# Designing a minibinder for an algal DNA repair methyltransferase

The surface covered by this binder combines a helical face with neighboring loops, and its hydrophobic side chains lie among charged and polar ones. It belongs to a methylated-DNA--protein-cysteine methyltransferase from core chlorophytes. All structures and binding effects described here come from computation, with none measured experimentally.

Target sequence: MTIDRPPTAYEERVYTMCSAIPKGRVTTYGDMAKALSPPSCARAVGQAMRRNPFAPKVPCHRVVASDLKLGGFKGSWGTETANVKLKRQMLLEEGVEIEGDLIGRHCVVRAGELQRLVAGKK

Starting binder sequence: SSSEEEDEIFMRFIRVMFEAAKRAKDRGESRRAIRRIFERIARSFYPDEDDDEIYDLLNLAFQYVLRKLQ

The 70-residue binder lays its third helix across target L86 and M90, while its first helix reaches target A82, K85 and L86. Each round makes substitutions in the template, the best design so far, and compares the variant with it.

## The third helix

Round 1 combines L57G and L66F. Binder L57 packs against target T79 and A82, and binder L66 against target P56. The variant's predicted affinity for the target falls sharply. No reliable bound arrangement emerges, so the contacts offer no explanation. Glycine removes a packing side chain and tends to destabilize helices, although the bulkier phenylalanine could also contribute.

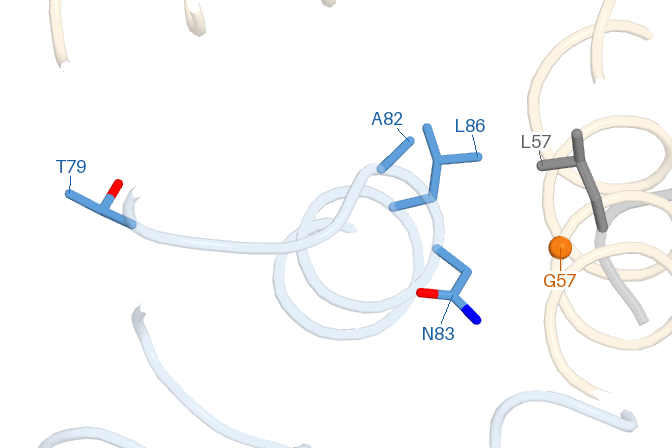
The L57G site with target T79, A82, N83 and L86, showing the old side chain in gray, the new in orange and the target in blue. In every panel, a dashed line is a polar contact in that particular model; the text follows the consensus of the predictions, so the two can differ.

Round 2 introduces Q63Y and R67E. Binder Q63 lies against target A55, P56, H61 and M90, while binder R67 contacts target H61 and M90 and pairs with target E94. Modeling suggests that the binder gains considerable affinity, and this variant becomes the template. The binder shifts position. Its Y63 packs against target K57, V58, P59, H61 and M90 and hydrogen-bonds to target R62, while its E67 forms a salt bridge with target K57. Binder Y64 also gains a hydrogen bond to target E93. The broad aromatic ring plausibly fills this site better than glutamine, but neither substitution is tested alone.

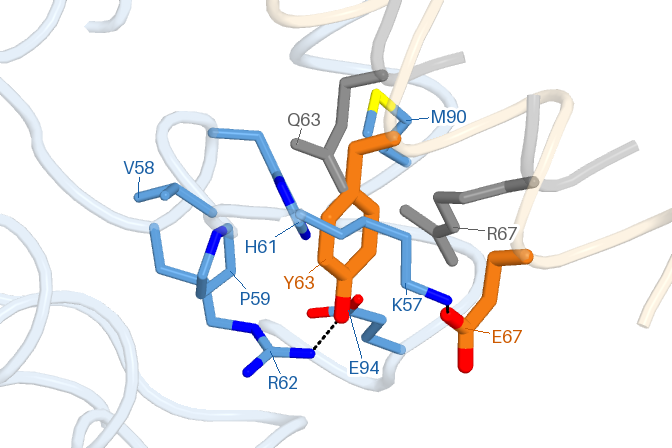
Q63Y and R67E with target K57, V58, P59, H61, R62, M90 and E94.

Round 3 pairs Y64F with K68L. Binder Y64 packs on target L86 and M90 and hydrogen-bonds to target Q89 and E93, and binder K68 forms a salt bridge with that same E93. The variant is thought to be much less able to bind. Phenylalanine still covers target L86 and M90 but has no hydroxyl, and leucine makes no lasting contact. Losing the polar links to this edge of the site probably accounts for the decline.

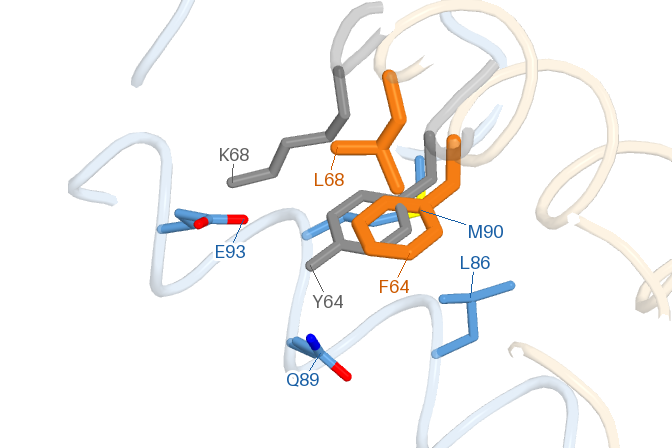
Y64F and K68L with target L86, Q89, M90 and E93.

Round 4 changes the same tyrosine alone, through Y64H. Predicted affinity decreases. Histidine retains the packing on target L86 and M90 but loses the hydrogen bonds to target Q89 and E93, probably because it is too short to reach them.

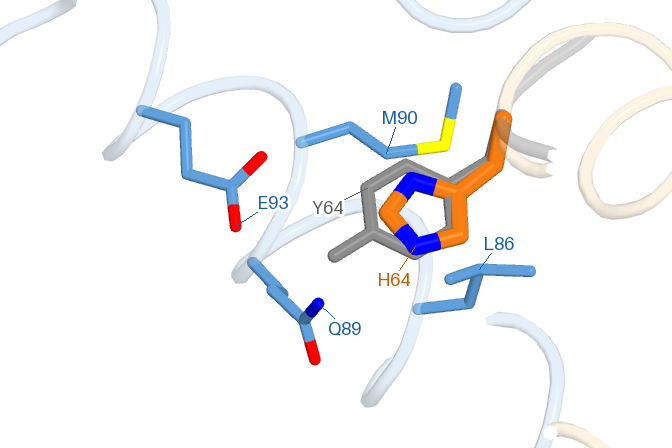
Y64H with target L86, Q89, M90 and E93.

## The central patch and its flanks

Round 5 makes R31Q and L60V. Binder R31 only grazes target K57, whereas binder L60 nestles among target C60, H61, N83, L86 and M90. Modeling suggests a large loss of affinity. Glutamine remains peripheral, while valine reaches target L86, K87 and M90 but not the rest of the pocket, and hydrogen bonds to target N83 and E93 disappear elsewhere. The shorter, β-branched valine is the likelier cause.

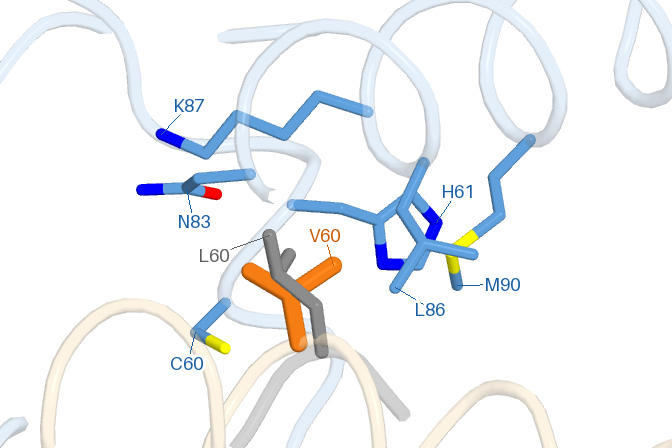
L60V with target C60, H61, N83, L86, K87 and M90.

Round 6 combines E6R and N59T. Binder E6 brushes target T79, and binder N59 hydrogen-bonds to the backbone of target M49. The variant is expected to bind about as well as the template, which is retained. Arginine packs on target T79 and threonine on target C60, perhaps offsetting the lost hydrogen bond.

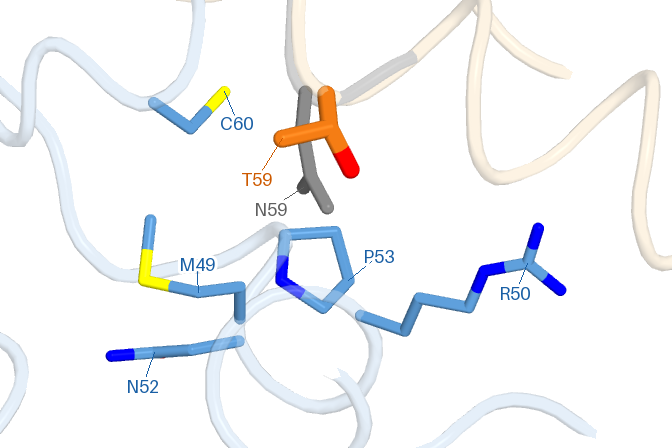
N59T with target M49, R50, N52, P53 and C60.

Round 7 introduces R32L and Y46N. Binder R32 forms a salt bridge with target D4 and packs on target F54, while Y46, in a binder loop, rests on target A82. The variant's computed affinity drops steeply. Leucine hardly reaches target D4, and asparagine only skims target S76, W77 and G78. Both flanks lose a hold, and either loss could be responsible.

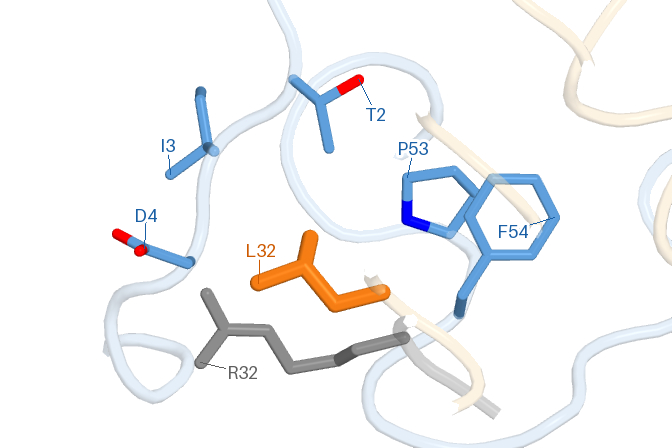
R32L with target T2, I3, D4, P53 and F54.

## Along the third helix

Round 8 joins E53R to Y64H. Binder E53 hydrogen-bonds to target N83, and binder Y64 to target Q89 and E93. Modeling suggests that the binder loses much affinity. Histidine again misses the tyrosine's polar partners, and arginine makes only glancing contact with target T79 and N83. Because the decline exceeds that of Y64H alone, the charge reversal probably adds a penalty.

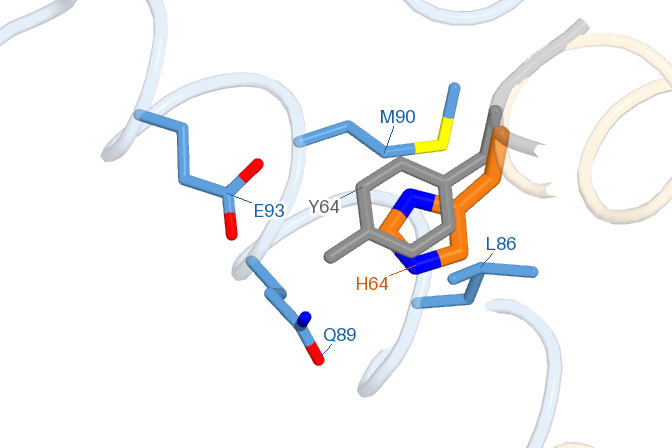
Y64H with target L86, Q89, M90 and E93.

Round 9 tests E67Q, at the binder glutamate paired with target K57. The variant is thought to be about as able to bind, and the template stays. Glutamine scarcely touches the lysine, so the salt bridge appears dispensable. This points indirectly to Y63 as the larger contributor in round 2, although removing the original arginine may also have helped.

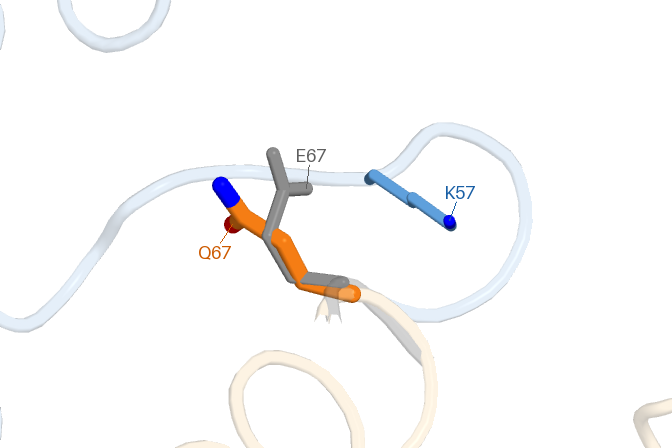
E67Q with target K57.

Round 10 combines A61S with Y64H. Binder A61 lightly touches target L86, beside the patch covered by binder Y64. Predicted affinity decreases greatly. Serine makes the same faint contact as alanine, and histidine loses the usual hydrogen bonds. The contacts do not explain the extra cost over Y64H alone, though serine may stabilize the helix less well.

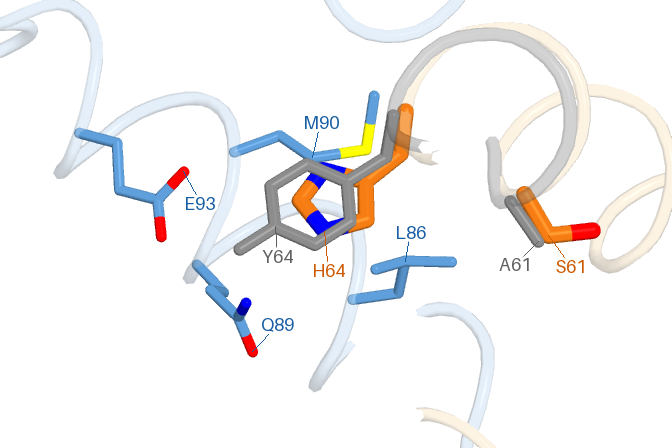
Y64H and A61S with target L86, Q89, M90 and E93.

Round 11 makes E53Q and A61W, at the binder residues that hydrogen-bond to target N83 and graze target L86, respectively. Modeling suggests a severe loss of affinity. The complex cannot be placed with confidence, so any reason is tentative. Tryptophan may be too large for the space that alanine occupies, but the glutamine cannot be ruled out.

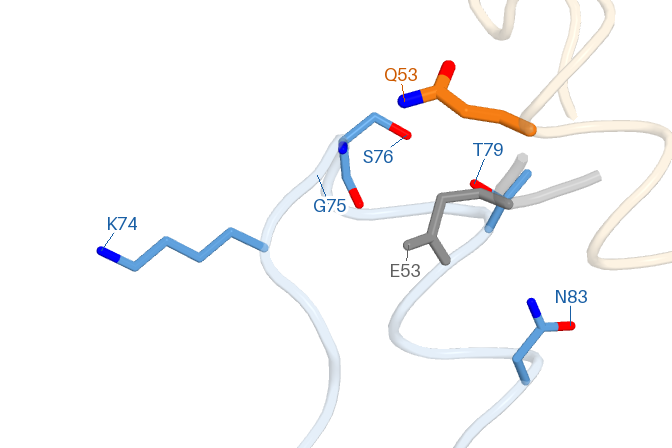
E53Q with target K74, G75, S76, T79 and N83.

## The second helix

Round 12 tests R31L, at the binder arginine on the fringe of target K57. Binding is expected to be essentially unchanged, and the template is kept. Leucine makes no persistent contact. The arginine thus seems to contribute little here, which supports L60V as the main liability in round 5.

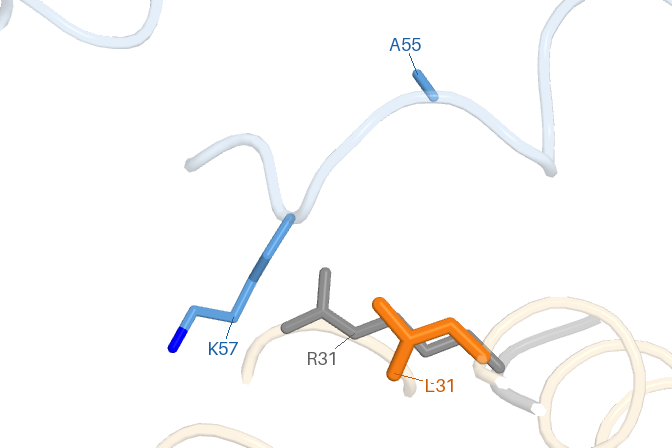
R31L with target A55 and K57.

Round 13 introduces F38L, at a binder position with no sustained target contact. The variant's predicted affinity increases, and it becomes the template. Leucine does not touch the target either, but binder R31 and F62 now pack against target P56. The effect is presumably indirect, with a smaller side chain letting the binder's helices settle differently.

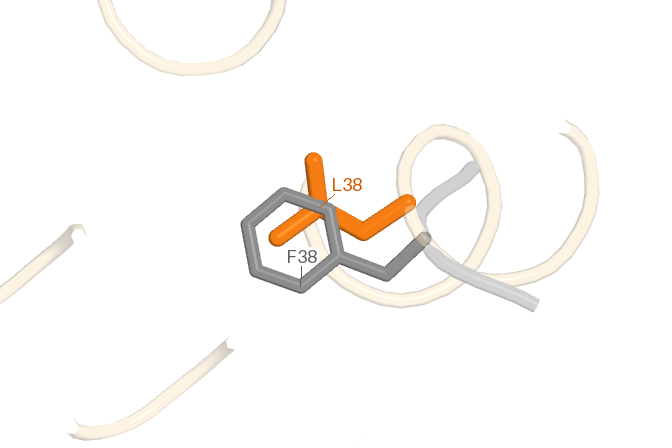
F38L, with no target residue close enough to be drawn.

## The first and third helices

Round 14 pairs Y55A with D56E. Binder Y55 packs on target M1 and hydrogen-bonds to its backbone, and binder D56 forms a salt bridge with target R50. Modeling suggests that affinity is retained, and the template stands. Alanine gives up target M1, while the longer glutamate keeps the salt bridge and adds a hydrogen bond to target N83. Contact with the target's chain end may be worth little, or the changes may compensate.

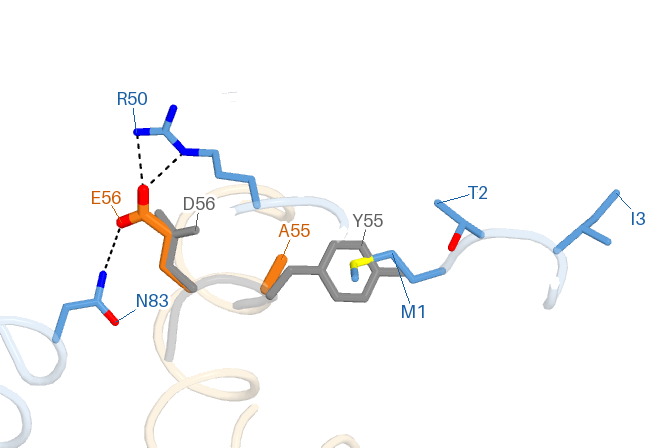
D56E and Y55A with target M1, T2, I3, R50 and N83.

Round 15 combines N59S and Y64H. In this template, binder N59 hydrogen-bonds to the backbone of target R50, and binder Y64 still engages target Q89 and E93. The variant is thought to be less able to bind. Serine only brushes target M49, R50 and C60, and histidine keeps just the hydrophobic packing. The decline resembles that of round 4, so Y64H may be enough to explain it.

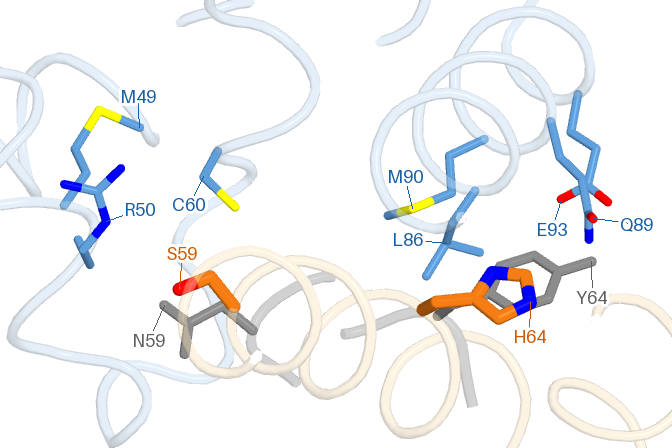
Y64H and N59S with target M49, R50, C60, L86, Q89, M90 and E93.

Round 16 makes F10A and E53T. Binder F10 covers target A82, K85 and L86, whereas binder E53 now barely reaches target N83. Computed affinity falls sharply. Alanine touches target T81, A82 and K85 but loses L86, and threonine packs on target G75 and T79. Removing the ring from the hydrophobic patch is a plausible cause, although binder Y46 and E49 also lose contacts and E53T may share the responsibility.

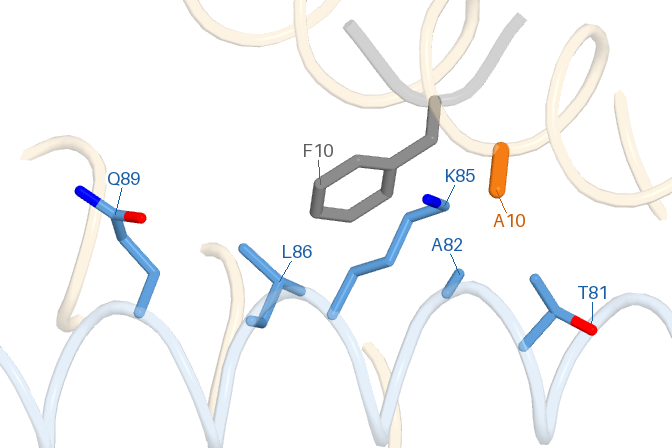
F10A with target T81, A82, K85, L86 and Q89.

Round 17 introduces E6D and D56E. Binder E6 packs on target T79, and binder D56 pairs with target R50. Modeling suggests that the binder keeps about the same affinity, and neither substitution is carried forward. Aspartate still touches target T79 and gains a backbone hydrogen bond with target K85, while glutamate again engages target R50 and N83. Some packing is lost elsewhere, and acids of either length appear to serve.

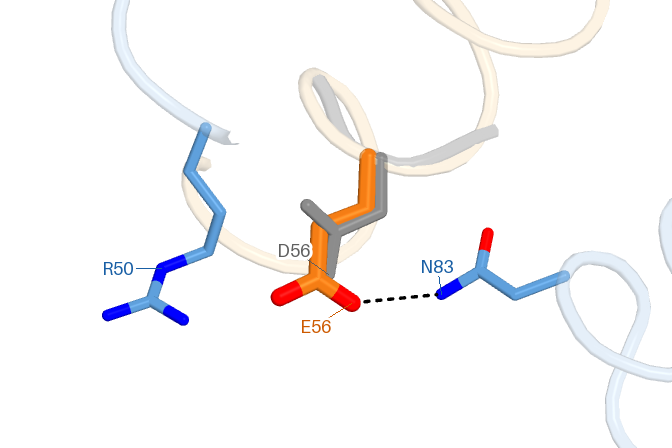
D56E with target R50 and N83.

## The resulting interface

The best design is the template from round 13, carrying F38L, Q63Y and R67E. It is predicted to bind far better than the starting design, through a confidently modeled interface.

Final binder sequence: SSSEEEDEIFMRFIRVMFEAAKRAKDRGESRRAIRRILERIARSFYPDEDDDEIYDLLNLAFYYVLEKLQ

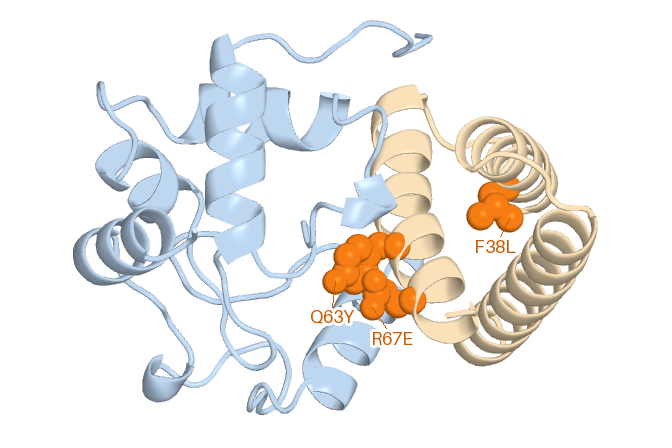
The final complex, with the target in pale blue, the binder in pale orange and the side chains that differ from the start as orange spheres.

The predictions favor substantial hydrophobic side chains over target A82, L86 and M90, supplied by binder F10, L57 and L60, and an aromatic residue at binder position 63 against target P56, V58, P59 and H61. The most direct evidence is for tyrosine at binder position 64, whose ring covers target L86 and M90 while its hydroxyl reaches target Q89 and E93. Away from the interface, leucine is preferred to phenylalanine at binder position 38.

Around this center, the models favor complementary charges, with an acid at binder position 56 facing target R50, and binder R32 and K68 facing target D4 and E93. Binder positions 6, 31, 55, 59 and 67 appear more tolerant. The predictions argue against shrinking the central hydrophobic residues, removing the hydroxyl of binder Y64, or replacing binder Y46, E53 or A61, although most of these cautions rest on paired substitutions.